# Mutating a nanobody against 4-hydroxybenzoyl-CoA thioesterase

The target was 4-hydroxybenzoyl-CoA thioesterase, an enzyme that hydrolyses a coenzyme A thioester. The site comprised a helix near its C-terminus, the proline-containing tail that follows, a neighbouring strand and loop, and the N-terminal methionine.

Target sequence: MPFETSQPLRFGDCDLTGIAYHPAYFSMLVEVNRAMFASFGVSWEEMMLERNLGMPVLKMDIGFEKPARFGDVLDFSMHVRRIGNSSLDLETFARVKGEVIWSVRQRIVLTSTEDHRSRPWPDDVRAGLETYMDPPA

Starting nanobody: EVKLVESGGGLVQPGGSLRLSCAASGFTGTLVQMGWYRQTPGKQRDLVADILASGITRYGDSVKGRFTISRDNTKNTVYLQMNSLKPEDTAVYYCARFYREDYETEFYWGQGTQVTVSS

Predicted starting complex, target first:
Amino acid sequence: MPFETSQPLRFGDCDLTGIAYHPAYFSMLVEVNRAMFASFGVSWEEMMLERNLGMPVLKMDIGFEKPARFGDVLDFSMHVRRIGNSSLDLETFARVKGEVIWSVRQRIVLTSTEDHRSRPWPDDVRAGLETYMDPPA
Amino acid sequence: EVKLVESGGGLVQPGGSLRLSCAASGFTGTLVQMGWYRQTPGKQRDLVADILASGITRYGDSVKGRFTISRDNTKNTVYLQMNSLKPEDTAVYYCARFYREDYETEFYWGQGTQVTVSS
Repeated sequence: MPFETSQPLRFGDCDLTGIAYHPAYFSMLVEVNRAMFASFGVSWEEMMLERNLGMPVLKMDIGFEKPARFGDVLDFSMHVRRIGNSSLDLETFARVKGEVIWSVRQRIVLTSTEDHRSRPWPDDVRAGLETYMDPPA
Repeated sequence: EVKLVESGGGLVQPGGSLRLSCAASGFTGTLVQMGWYRQTPGKQRDLVADILASGITRYGDSVKGRFTISRDNTKNTVYLQMNSLKPEDTAVYYCARFYREDYETEFYWGQGTQVTVSS
């Protein structure tokens, strides 16, 4: 089962013709990622400040299928495709009225903010991520 | 060798019922979840229902109240009871099991079974 959330496309996210420019999708994606972790009780502030753990993105593969327009509501579905020892593979779709308009695959590596080396997922975080495991078709 | 064997698909009239079964053997890792997915031609595969390792059951919105997922641990089998079937339930249904071996989670799929709801 994927994590799901919705975000309206804001006026400031669009060019003069009312079309979302590319950086807007990345800004929204950051909020979708943070919201997924929050949904199983994991705060990014706690991870970074209390646990000294960061989640840098190693790799992105992006599909721009159709433009989003001012006034659109983007329905995001974030799928946990794979959980490794310290890695996380996510696939996220943005839909407008049920039609996929944008997609991304991300690889994230859990990393110490102190020595920048990878770290295994804590048991509580891994359990939360497992609730959203949804393998590709 | 791990194996998933599905059965119980077929043709049924609207309002009818079917029960899908998926028997598993050969798994040695830690169970993460098991469940049922469906796919129609030209569309992505959708979650129908799953059971987490904790025993919590979850359902897709379009099947809530009509479908019931259950398991029989003695037969290592998961079931999908499908009631009040509608034409939009027509799809290939796949059982899935997710296991963690060491630190990696592996996805295992059945062969799929066709469910057709038509009058």

All structures were predicted, and every effect came from comparing computed interface scores, with nothing measured. Numbering is sequential along each chain and follows no antibody scheme.

In the starting model, the nanobody's CDR3 formed salt bridges from R100 to target E130 and from E104 to target R82, while F98 and F107 lay against target M133 and P135. This design was the first running best.

## R58P/Y103W

Predicted affinity decreased sharply with R58P/Y103W. In CDR2, R58 had rested on target M1 and hydrogen-bonded to the T131 backbone, while Y103 in CDR3 had touched target N85. The variant could not be placed reliably. Proline cannot supply that hydrogen bond and tryptophan needs more room, so either might have been responsible.

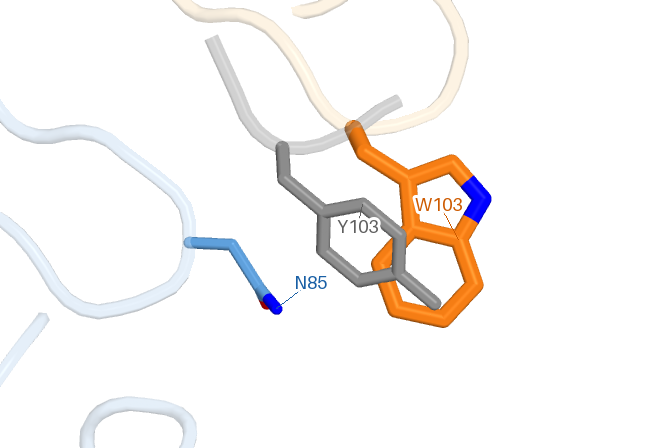
Y103W overlaid on the earlier pose, with the old side chain in gray, the new one in orange and target N85 in blue. Each close-up shows one of several predicted models, with close polar atoms joined by dashes; a bond that most other predictions lack is treated as absent in the text.

## V32K/T105W

The V32K/T105W variant was far inferior by the score. V32 in CDR1 had leaned on target E130, and T105 in CDR3 on target M133. A lysine near glutamate looks attractive, but no dependable pose emerged. Both replacements were larger and may have crowded the interface.

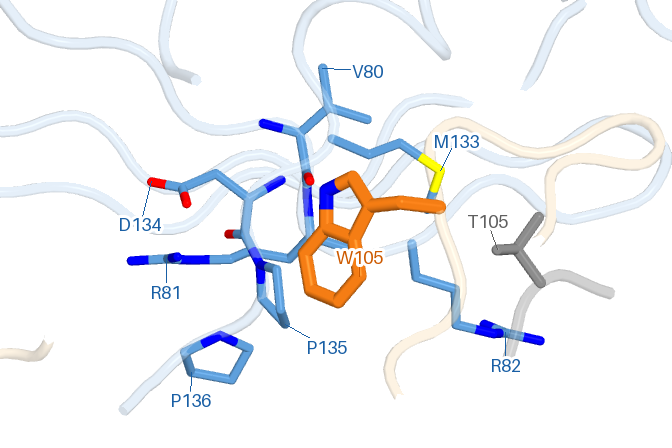
T105W overlaid on the earlier pose, near target V80 to R82 and M133 to P136.

## Y59I/F98W

Y59I/F98W was expected to reduce affinity. Y59 in CDR2 had only grazed target M1, whereas F98 had covered the nonpolar M133 and P135. The new binding geometry was uncertain, leaving the two mutations' effects unresolved.

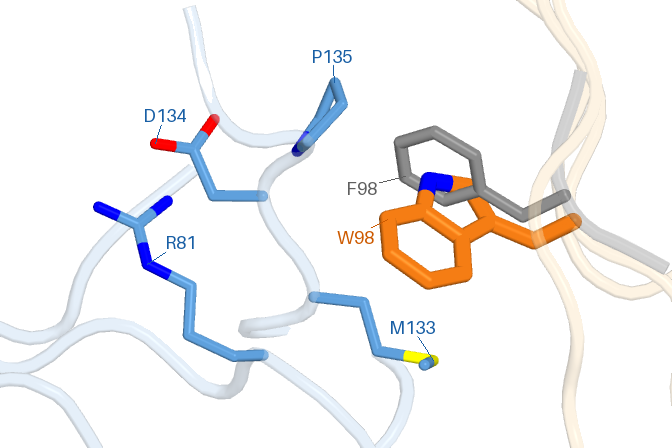
F98W with target R81, M133, D134 and P135.

## R100Q

R100Q alone caused a large decrease in predicted affinity. The arginine had paired with target E130 while sitting near the positively charged R126. Glutamine would remove both attraction and repulsion. Although the variant had no trustworthy pose, the result suggested that the salt bridge mattered more.

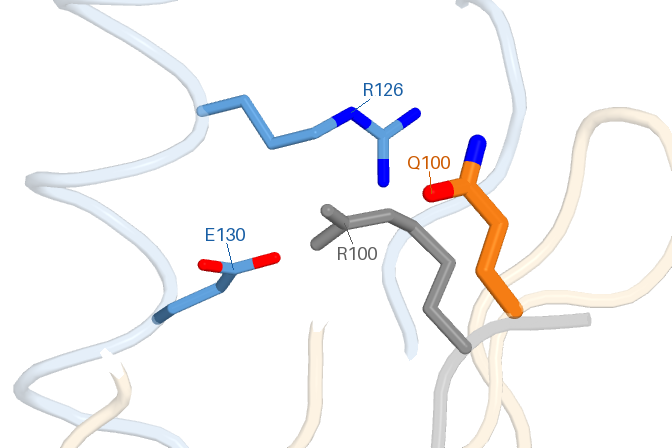
R100Q beside target R126 and E130.

## R58Q/F98M

With R58Q/F98M, predicted affinity fell steeply, and the model settled on no convincing complex. Glutamine may have been too short to reach the target T131 backbone, and methionine lacks the flat ring that had met target M133 and P135. Neither explanation was tested separately.

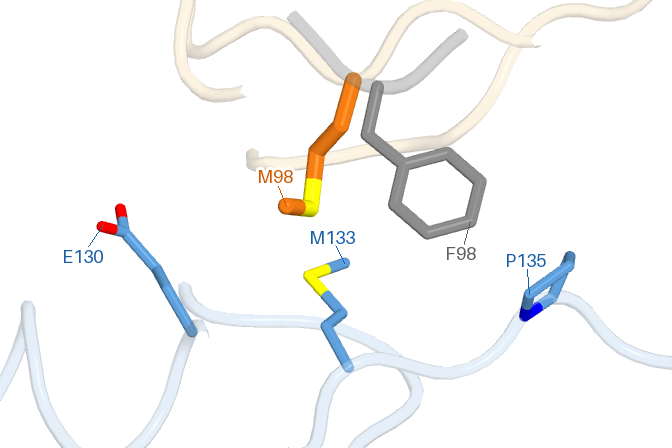
F98M with target E130, M133 and P135.

## Y103N

Y103N increased predicted affinity and became the running best. Like tyrosine, asparagine lay against target N85, but its backbone also hydrogen-bonded to the N85 backbone and to R126. Nearby, binder E104 gained contact with target G84, and T105 touched and hydrogen-bonded to target E130. The smaller residue probably let CDR3 settle closer.

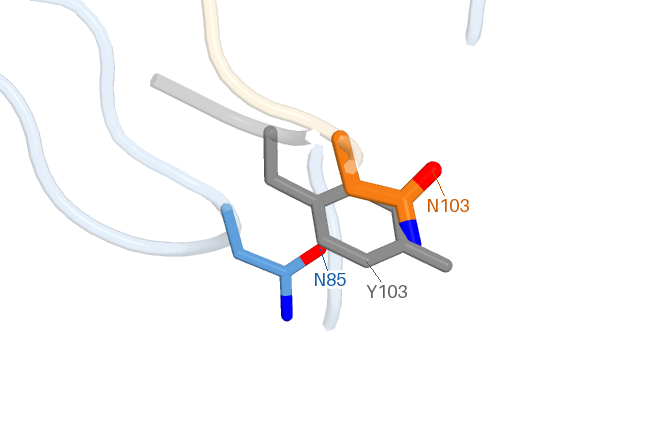
Y103N next to target N85.

## Q33R

Added to that design, Q33R was inferior by the score. In the running best, Q33 of CDR1 only brushed target E130 and M133, whereas arginine hydrogen-bonded to the backbone of both. These added contacts did not explain the loss.

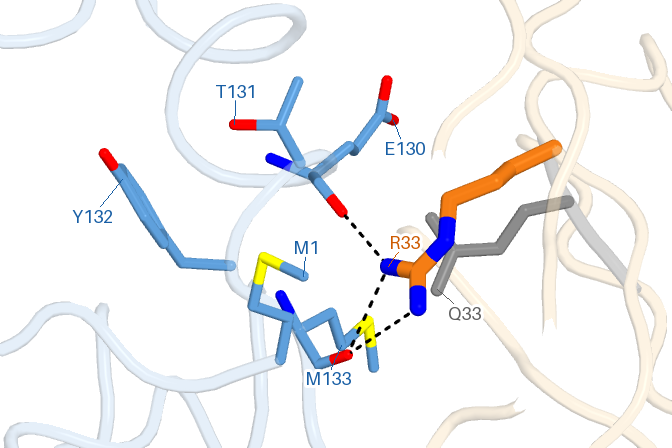
Q33R with target M1 and E130 to M133.

## Q33R/E106K

Q33R/E106K was expected to enhance affinity, and both mutations were carried forward. R33 again bonded to the target E130 and M133 backbones, while CDR3 position 106 made no lasting target contact as either residue. Since Q33R alone had scored lower, E106K made the difference in this background. The charge reversal may have suited a site containing the acidic D123, E130 and D134, or altered the loop's shape.

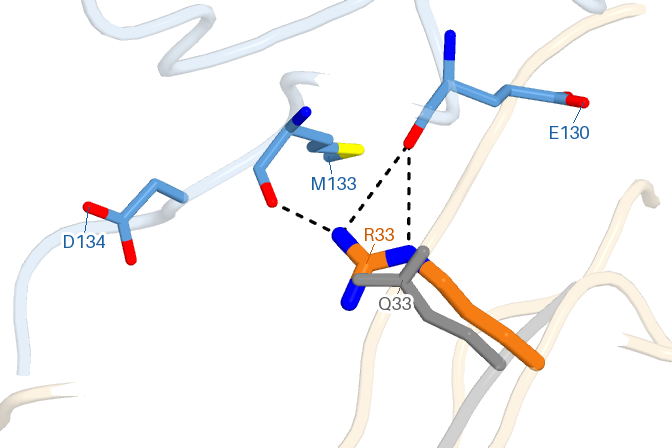
Q33R with target E130, M133 and D134.

## R33L/E104N

R33L/E104N greatly decreased predicted affinity. Leucine gave up the arginine's hydrogen bonds and merely skimmed target E130 and M133. Binder position 104 traded contact with target G84 for a hydrogen bond to R82. Contacts appeared elsewhere, including binder Y37 with target P135, but others vanished, including the bond from T105 to target R126. Either mutation could have driven the loss.

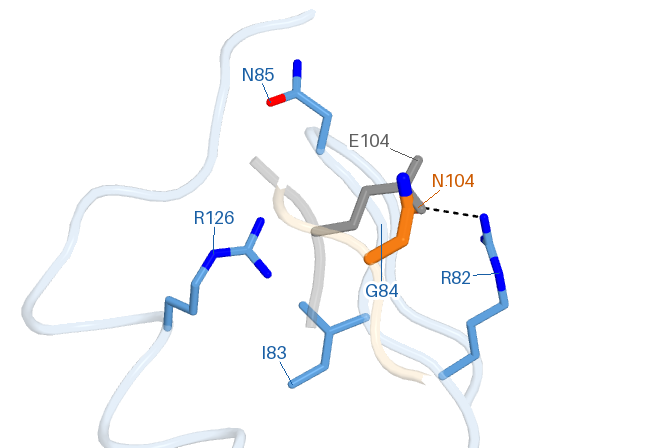
E104N among target R82 to N85 and R126.

## F98W

On its own, F98W left predicted affinity essentially unchanged and was not kept. Tryptophan stayed on target M133 but lost P135, and framework R45 lost target A137. The larger ring seemed to be tolerated without adding anything.

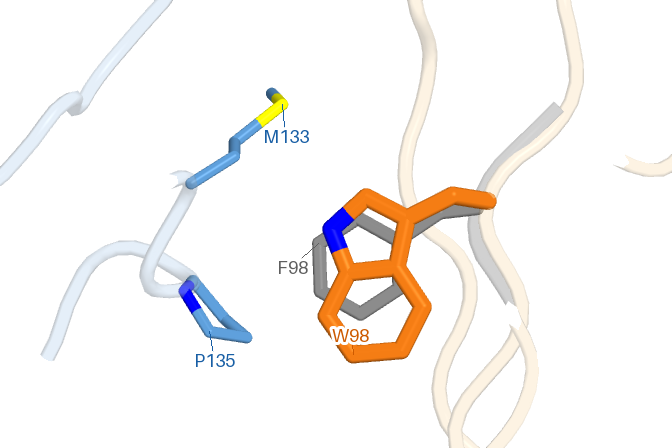
F98W beside target M133 and P135.

## R58Q/R100Y

The R58Q/R100Y variant was far inferior to the running best by the score. By now, binder R100 formed salt bridges with both target D123 and E130, which neutral tyrosine could not replace. R58Q also put the bond to target T131 at risk. Without a reliable pose, both explanations remained inferences.

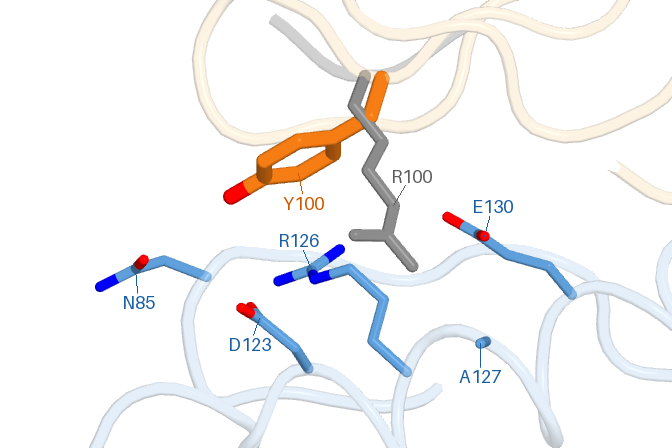
R100Y with target N85, D123, R126, A127 and E130.

## E104Y/F107I

E104Y/F107I was expected to reduce affinity substantially. Tyrosine reached target N85 as well as G84, and isoleucine touched M133 as well as P135. However, binder F98 lost target P135, and R100 no longer lay snugly against E130. The local gains may have come at the expense of the surrounding fit.

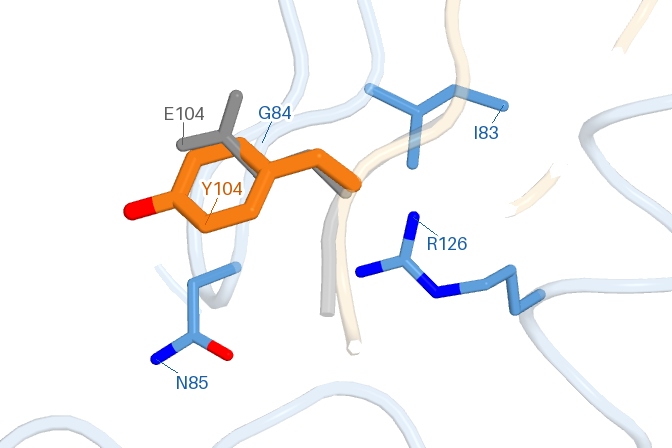
E104Y with target I83, G84, N85 and R126.

## N103S/E104Y

N103S/E104Y brought a large drop in predicted affinity. Serine kept the asparagine's contacts with target N85 and R126 and added a backbone bond to N85, while tyrosine touched target R82 in addition to G84. The contacts offered no clear cause, though removing a negative charge near R82 was one possibility.

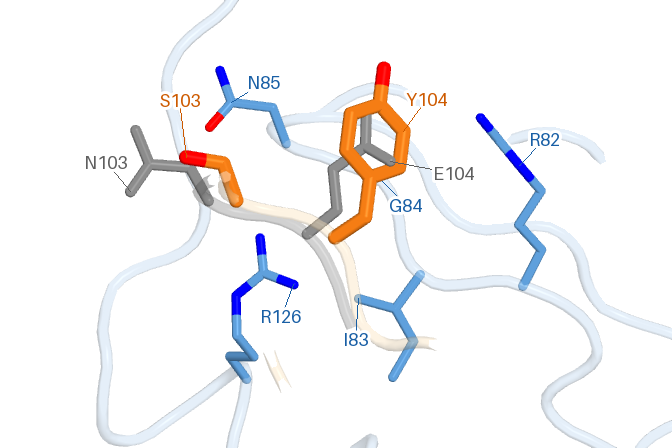
N103S and E104Y with target R82 to N85 and R126.

## F98S/F107W

For F98S/F107W, predicted affinity decreased markedly. Serine lost the phenylalanine's hold on target M133 and P135, while W107 extended from P135 to P136. Despite some gains elsewhere, binder N103 lost its bond to target R126 and E104 left G84. A larger ring at 107 apparently could not make up for the missing one at 98.

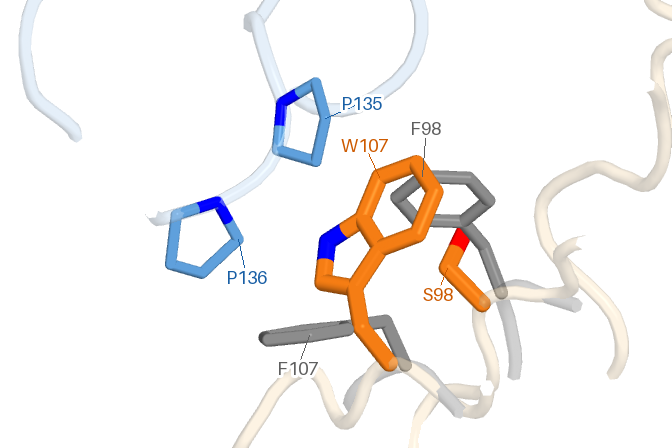
F98S and F107W near target P135 and P136, with the old binder overlaid on the new pose.

## L31F/N103G

L31F/N103G was superior by the score and became the running best. CDR1 position 31 had no persistent target contact before or after. Glycine gave up the contact with target N85 but kept the backbone hydrogen bond to R126. Its flexibility may have eased the CDR3 turn, although an indirect contribution from L31F could not be excluded.

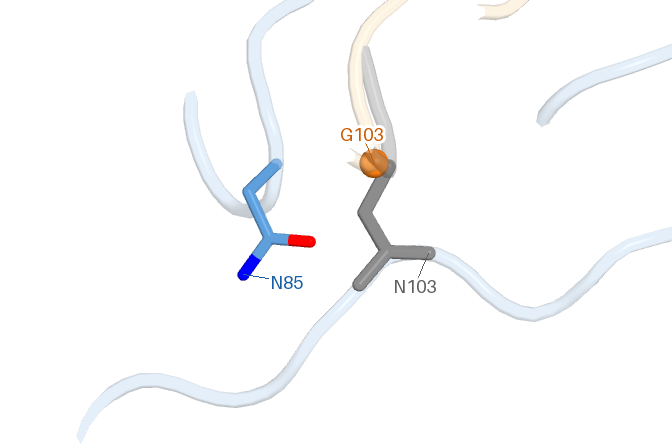
N103G next to target N85.

## L31F/Q33R/Y103G/E106K together

The best design overall carried L31F/Q33R/Y103G/E106K. It was far superior to the start by the score, and its interface was predicted with confidence.

Final sequence: EVKLVESGGGLVQPGGSLRLSCAASGFTGTFVRMGWYRQTPGKQRDLVADILASGITRYGDSVKGRFTISRDNTKNTVYLQMNSLKPEDTAVYYCARFYREDGETKFYWGQGTQVTVSS

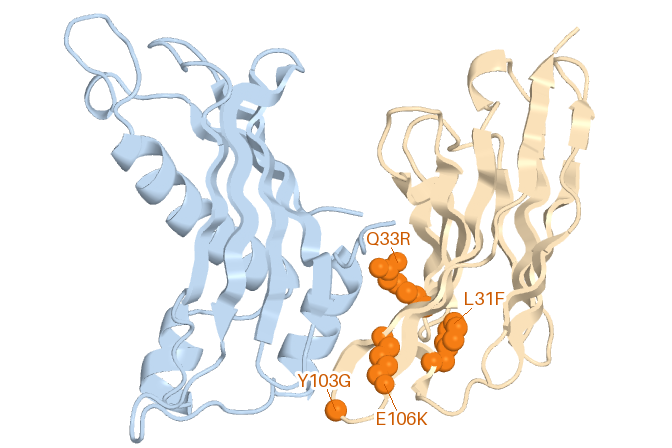
The final complex, with the target in pale blue, the nanobody in pale orange and the mutated side chains as orange spheres.

## What this target wants from a binder

Along the target helix, the predictions favored arginine at binder position 100, bridging D123 and E130. Binder R33 and R58 donated hydrogen bonds to the target backbone at E130, M133 and T131, although R33 was part of a gain only alongside the noncontacting K106.

Against target M133 and P135, the favored design kept phenylalanines at 98 and 107, with tryptophan tolerated at 98. Beside the target strand and loop, it had a small residue at 103 that bonded through its backbone, glutamate at 104, and a compact threonine at 105 that hydrogen-bonded to target I83, R126 and E130.

The clearest thing to avoid was neutralizing binder R100. Replacing R58 or E104, removing the ring at 98, or putting tryptophan at 103 or 105 also accompanied large predicted losses, but only paired mutations tested those changes.